# Shaping a minibinder against the ATP synthase gamma chain

The starting design is a 65-residue minibinder whose strands and loops lie against helices and a glycine-rich loop of the ATP synthase gamma chain.

Target sequence: MAGAKEIRSKIASVQNTQKITKAMEMVAASKMRKSQDRMAASRPYAETMRKVIGHLAHGNLEYKHPYLEDRDVKRVGYLVVSTDRGLCGGLNINLFKKLLAEMKTWTDKGVQCDLAMIGSKGVSFFNSVGGNVVAQVTGMGDNPSLSELIGPVKVMLQAYDEGRLDKLYIVSNKFINTMSQVPTISQLLPLPASDDDDLKHKSWDYLYEPDPKALLDTLLRRYVESQVYQGVVENLASEQAARMVAMKAATDNGGSLIKELQLVYNKARQASITQELTEIVSGAAAV

Starting design: GGEMKVEISKNPKTGKPRVKPNAYPEDPDDEDEFEVELDGDIVIFTDSDGDEYEVDLKKDEVKKL

Predicted starting complex, target first:
Amino acid sequence: MAGAKEIRSKIASVQNTQKITKAMEMVAASKMRKSQDRMAASRPYAETMRKVIGHLAHGNLEYKHPYLEDRDVKRVGYLVVSTDRGLCGGLNINLFKKLLAEMKTWTDKGVQCDLAMIGSKGVSFFNSVGGNVVAQVTGMGDNPSLSELIGPVKVMLQAYDEGRLDKLYIVSNKFINTMSQVPTISQLLPLPASDDDDLKHKSWDYLYEPDPKALLDTLLRRYVESQVYQGVVENLASEQAARMVAMKAATDNGGSLIKELQLVYNKARQASITQELTEIVSGAAAV
Amino acid sequence: GGEMKVEISKNPKTGKPRVKPNAYPEDPDDEDEFEVELDGDIVIFTDSDGDEYEVDLKKDEVKKL
């Protein structure tokens, strides 16, 4: 049985570890809130663009934009959002498992899959298992900028423009709340229908838009970029939520261990006191 | 959440304690490390990106340095 001094030292070590995991939880919570604020801040801009796209696409339909029309599917693209840092539990691996299952259904049909990686954990994973990675960006940190994302998005949009992709998806963890983040694959192109497509399309004032086809093209590209940005910022919130939960669990487990060790310490301390008294009495008797 | 296991070592360049919590069991790549200074209820740590944070556990405050 370990001595009382060893047990006390272990308790102190666990208490220090608890302070560290609690601090990590608090930093993750702070970063999570900042990412949620960025999500909320960018949403009105994206919603406004989607409404204008709907008006332009339905107001004067002489031009059928390639981003709005279905294609025979021979090749699909995935913008895969992952973390740069670990300690976020199953966040990345559960997303990659979902993506691999979907990619298998395409490849079983003879459809090819291209990947663009955002975040280093996805780069590592798909280098190990294999995949056609056509673009990547890593190391954007806690506050990614849209300018850092333009490269991978442009690679995919250029491939789509040239007929080398027939569908484009974003793959990320959707932030539900602190306790729930869901692996999600969402279609970016062709642009999915929305309720806004049927609202207000007749109210567009043509006098303010001398070249509606050029504006529609610009807005569709900007909208895709905005959806990728929102997915990245949402995945950052999901990362920090998962890290928060992991660190809180570690802190709580430390508390339970300390309680267990305190009981062992009390038993060991009592045994040491008893032995010390026995030795004094035995020494006196030997006289 | 399973049992937290923490690998403690010394950063050879800085001499500061380096802490590496265990990865998620099903994802061995789910790892990270950081440097830590602990003074009572104040925790200063540097993450693997080099960002420094001061956390006051008594006041529940976080400050990026």

Binder F34, V36, V43, F45, Y53 and V55 cover the target helix running from N16 to K31. Binder D30 hydrogen-bonds to the backbone of the target's R85–G90 loop. All structures and effects on binding described here come from computation rather than experiment.

## The rim of the interface

Round 1: What does D51K/D60M do on binder strands 5 and 6?

Prediction: Binding is about unchanged in the calculation. Binder K51 turns a like-charge pairing with target D142 into a salt bridge, and binder M60 rests against target K22 and M26. Contacts with target N253 and V27 are lost elsewhere, possibly offsetting these gains. The starting design stays.

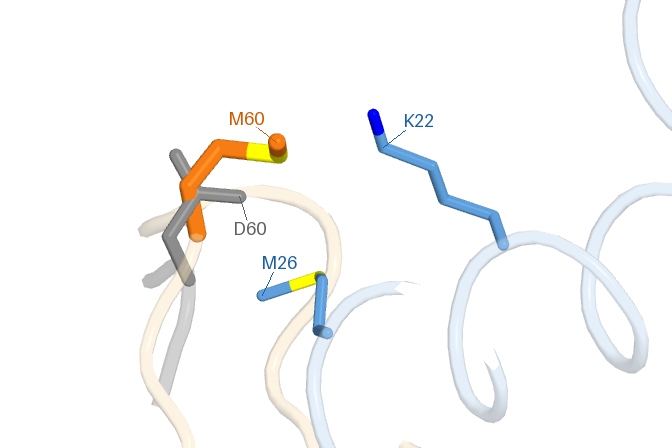
Binder D60->M near target K22 and M26, with the old side chain gray, the new one orange and target residues blue. Only one of the repeated predictions is pictured each time, with dashes for its possible hydrogen bonds; a bond that most other predictions lack is treated as absent in the text.

Round 2: How does V6->H/E26->I, in the binder's first strand and a loop, fare?

Prediction: The calculation has no clear preference, so neither replacement is kept. Both original side chains only graze the target. Binder H6 finds no lasting partner and I26 just brushes target G90, suggesting that little is at stake here.

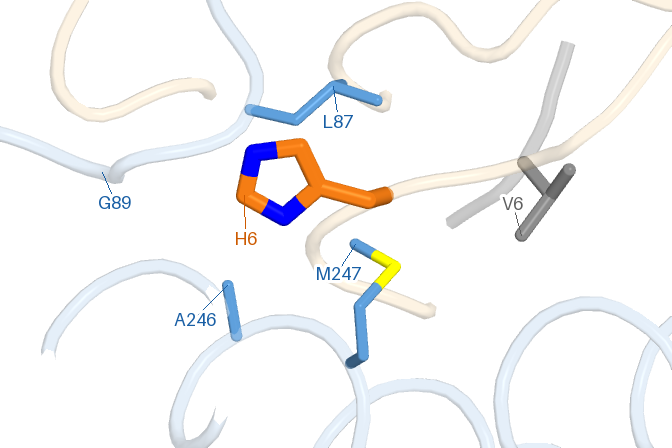
Binder V6->H with target L87, G89, A246 and M247, the old binder overlaid on the new pose.

Round 3: What about E3->N/V6->A, near the binder's N terminus?

Prediction: The predicted effect is neutral, and the start is retained. Binder N3 takes over from G2 in a backbone hydrogen bond to target N253, while binder A6 takes over from M4 against target A250. Contacts seem mostly to change hands.

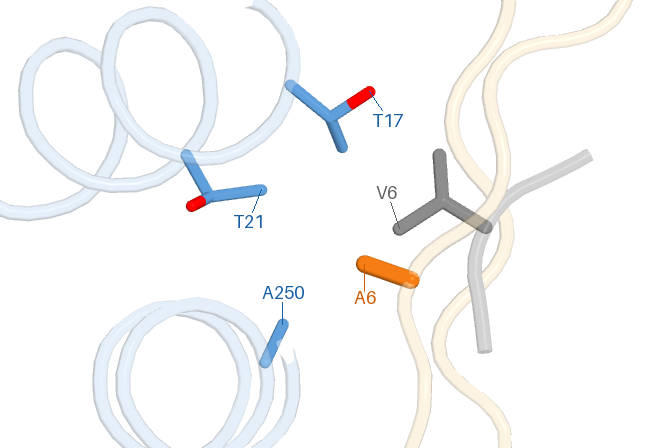
Binder V6->A with target T17, T21 and A250, the old binder overlaid on the new pose.

Round 4: Does G1->M/D27->V, in binder loops, make a difference?

Prediction: Predicted binding holds level, and the pair is dropped. Binder M1 reaches the nonpolar target residues L261 and V264, while binder position 27 shifts from target I93 to G89. The added hydrophobic contact brings no evident net benefit.

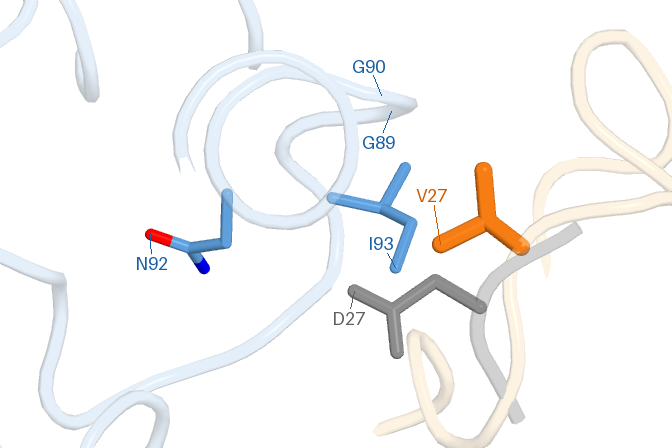
Binder D27->V beside target G89, G90, N92 and I93.

## The glycine-rich loop and neighbouring helices

Round 5: What follows from P21->F/D30->I/D32->L, spanning binder strands 2 and 3?

Prediction: This is a far poorer predicted binder and is discarded. Binder F21 keeps target L87 and adds M247, but binder L32 loses target R85. The hydrogen bonds from binder D30 to the backbone of target L87, C88 and G89 vanish, and the pose shifts, with I30 against target K121. Isoleucine's side chain cannot accept hydrogen bonds, a plausible cause, though the three replacements are not separated.

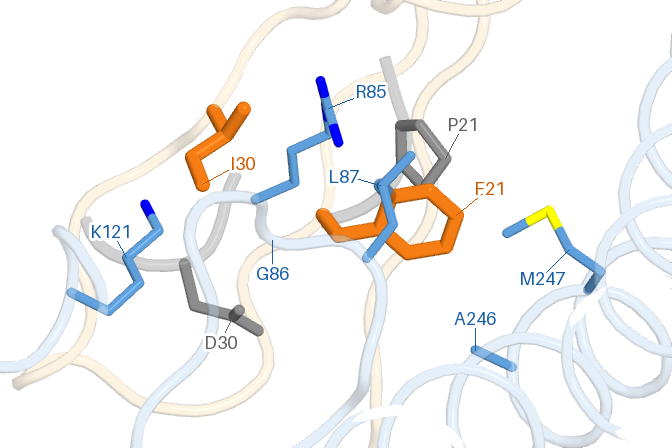
Binder D30->I/P21->F with target R85, G86, L87, K121, A246 and M247, the old binder overlaid on the new pose.

Round 6: How does the binder respond to V36->E/D41->A/D51->N?

Prediction: The calculation strongly disfavors the set, which is not kept. No reliable pose emerges, so only the old contacts offer clues: binder V36 against target I20, binder D41 in a salt bridge with target K19, and binder D51 near target D142. Placing a charge against hydrophobic I20 may be costly, as may removing the bridge.

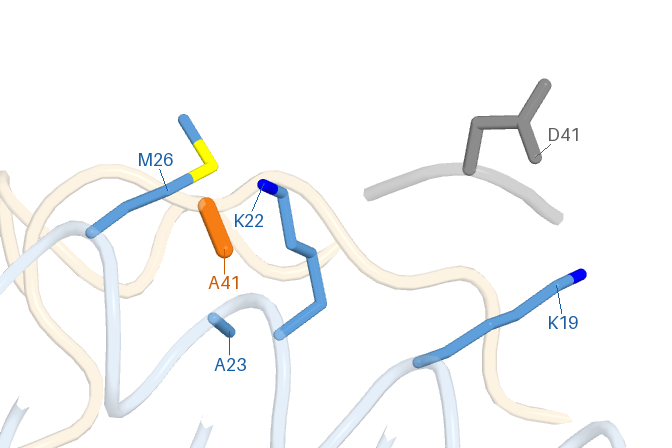
Binder D41->A with target K19, K22, A23 and M26, the variant overlaid on the earlier pose.

Round 7: What does P21->M/D29->F do in binder strand 2 and the following loop?

Prediction: It gives a better predicted binder, which becomes the best design so far. Flexible binder M21 retains target L87 and extends to I20 and T21. Binder F29 preserves the backbone hydrogen bond to target K121 and lays its ring against S124, F125 and S128. Broader nonpolar contact from either or both probably helps, even though binder D41 loses its salt bridge.

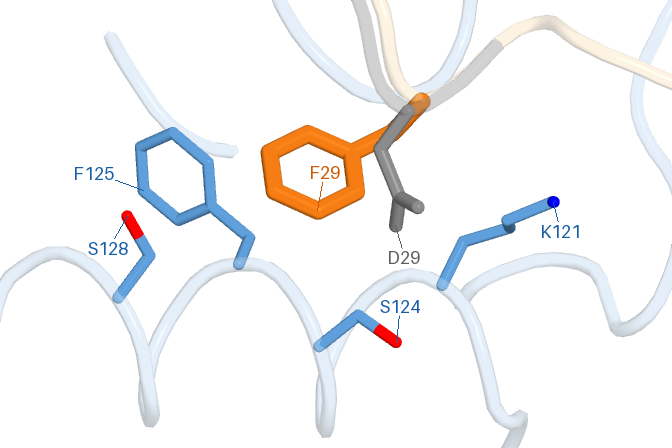
Binder D29->F beside target K121, S124, F125 and S128.

## Along the helix from K19 to K31

Round 8: What happens with V43->I/L57->R, in binder strand 4 and a loop?

Prediction: The predicted effect is strongly negative, so the round 7 design stands. Binder I43 touches target K19 and A23 just as valine does. Binder R57 gives up leucine's contacts with target K22 and A23 and brings a positive charge close to K19. That makes arginine the likelier cause, although it is not tested alone.

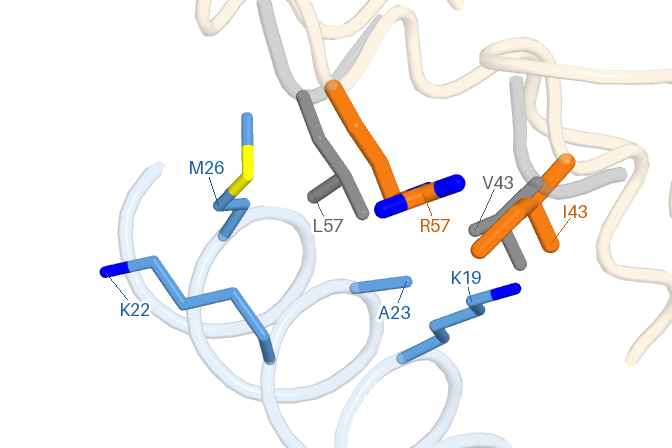
Binder L57->R/V43->I beside target K19, K22, A23 and M26.

Round 9: How does P17->L/F45->I/D47->E, on binder strands 2 and 4, compare?

Prediction: The calculation favors it, and all three replacements join the best design so far. Binder position 17 has no stable target contact either way. Binder I45 keeps target A23 and M24 but loses V27. Binder E47 maintains aspartate's salt bridges to target K31 and R85 while approaching the like-charged D142. Binder M21 gains target M24, but these contacts do not clearly explain the improvement.

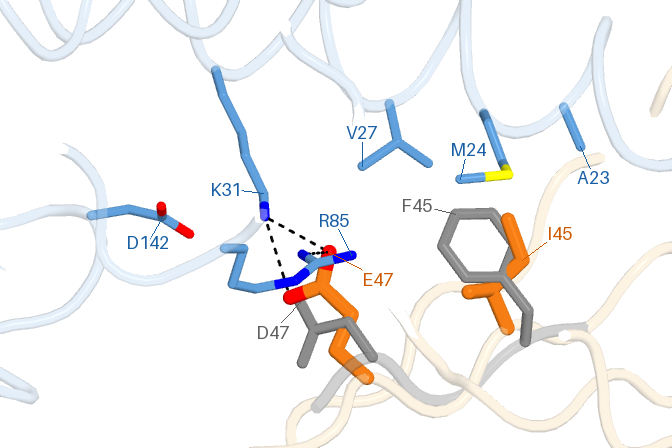
Binder D47->E/F45->I among target A23, M24, V27, K31, R85 and D142.

## Around the loop backbone and the helix flanks

Round 10: What is the effect of D30->H/G40->Y, both in binder loops?

Prediction: The variant is a poorer predicted binder and is set aside. Binder Y40 keeps the backbone hydrogen bond to target K19. Binder H30, however, bonds only to target G89, where aspartate also engages L87 and C88. A compact carboxylate probably suits this run of backbone amides better than a ring does.

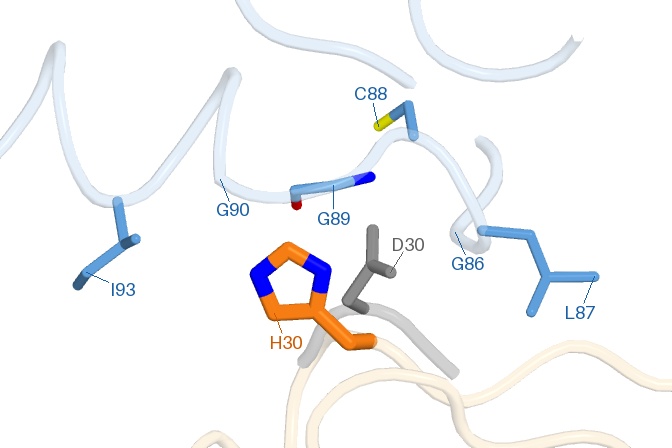
Binder D30->H beside target G86, L87, C88, G89, G90 and I93.

Round 11: Where does Y24->D/Y53->F/E61->M leave the binder?

Prediction: Computed binding is much the same, and nothing is carried forward. Binder loop residue D24 keeps target G89 but lets go of G90 and I93. On strand 5, binder F53 covers target V27 and K31 as tyrosine does, suggesting the hydroxyl is dispensable. Binder position 61 still only skims target M26.

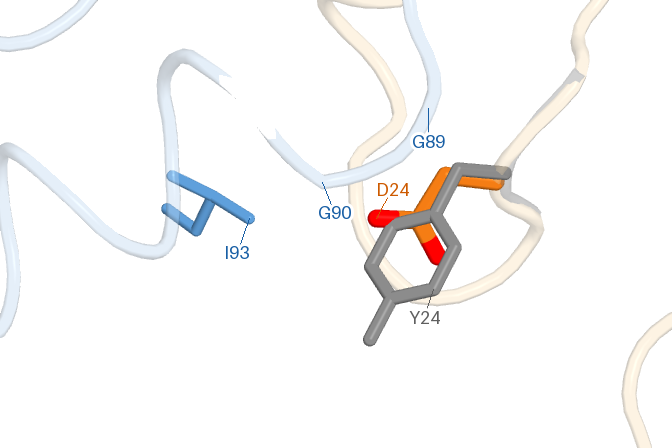
Binder Y24->D beside target G89, G90 and I93.

Round 12: What comes of Y24->R/F34->T/Y53->R, which removes three binder rings?

Prediction: The calculation rates it about equal, leaving the round 9 design in place. Binder R24 touches target G89 but nears positive K97, and binder T34 largely withdraws from target I20 and M24. Binder R53 keeps target V27 and pairs with D142, despite nearby K31. New salt bridges from binder D41 and D51 to target K19 and K31 may help offset the lost packing.

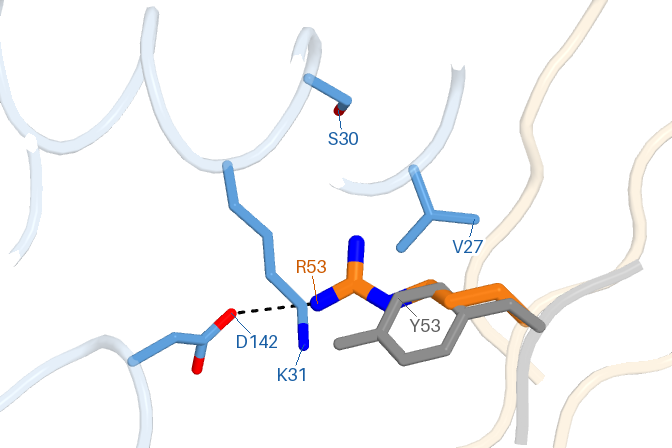
Binder Y53->R beside target V27, S30, K31 and D142.

Round 13: How does the binder fare with N22->V/D27->N/L38->P?

Prediction: The predicted effect is negative, and the set is dropped. Binder position 22 remains at the fringe of target L87, while binder N27 loosens the contact with target I93. Binder P38 loses leucine's contact with target N16. Proline lacks a backbone NH and may also disturb strand 3, but its share is unresolved.

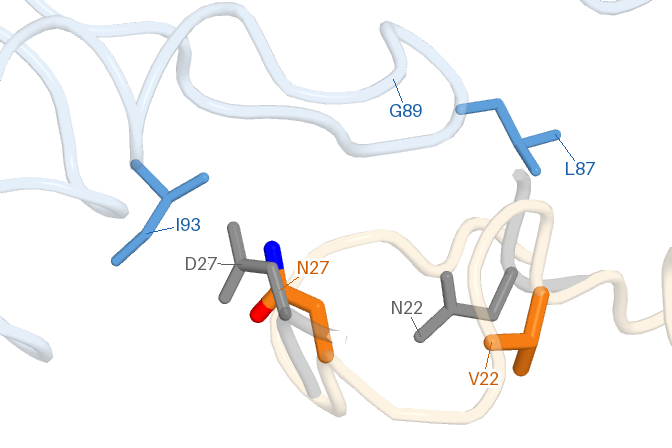
Binder D27->N/N22->V near target L87, G89 and I93.

Round 14: What does A23->S/I45->L do in a binder loop and strand 4?

Prediction: Modelled binding hardly moves, so neither is adopted. Binder S23 stays against target L87 and adds a hydrogen bond to the G89 backbone, perhaps merely replacing one to water. Binder L45 meets target A23 and M24, as isoleucine does.

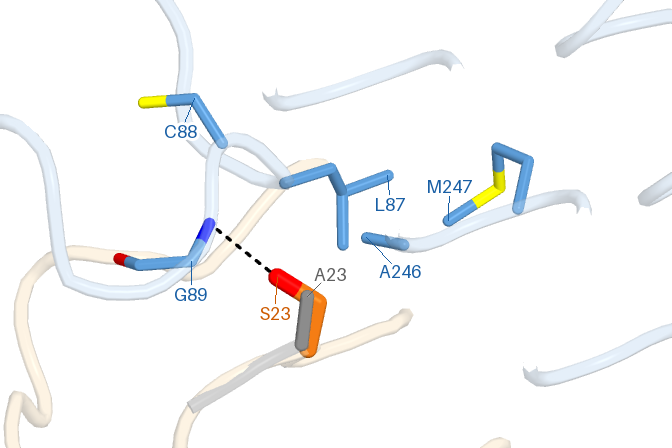
Binder A23->S near target L87, C88, G89, A246 and M247.

## The whole interface

The best design overall comes from round 9 and carries P17->L/P21->M/D29->F/F45->I/D47->E. It is a far better predicted binder than the start, with a confidently modelled interface.

Final sequence: GGEMKVEISKNPKTGKLRVKMNAYPEDPFDEDEFEVELDGDIVIITESDGDEYEVDLKKDEVKKL

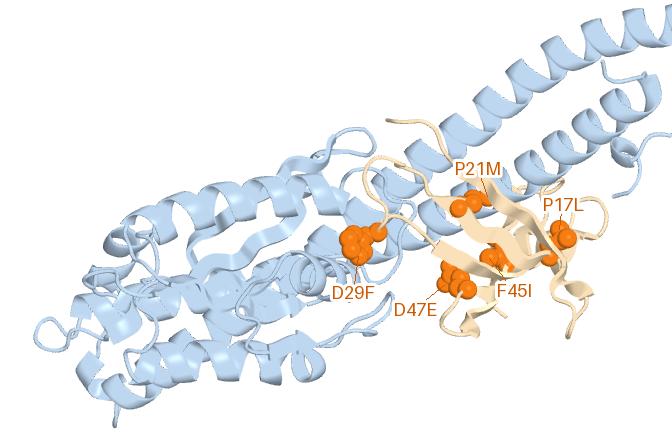
The final complex, with the target pale blue, the binder pale orange and side chains that differ from the start as orange spheres.

At the target's glycine-rich loop, the predictions favor aspartate at binder position 30, hydrogen-bonded to the backbone. Nearby, they favor binder M21 and F29 as a pair, the first against target M24 and L87, the second against target S124 and F125.

Along the target helix, the favored design has nonpolar side chains at binder positions 36, 38, 43, 45, 55 and 57, and an acid at 47 bridging target K31 and R85. Binder positions 6, 24 and 53 appear tolerant, and extra rim contacts bring no clear predicted gain.

The calculation disfavors variants that replace binder D30, put a charge at position 36 or 57, or place proline at 38. Each of these cautions is inferred from replacements made in combination.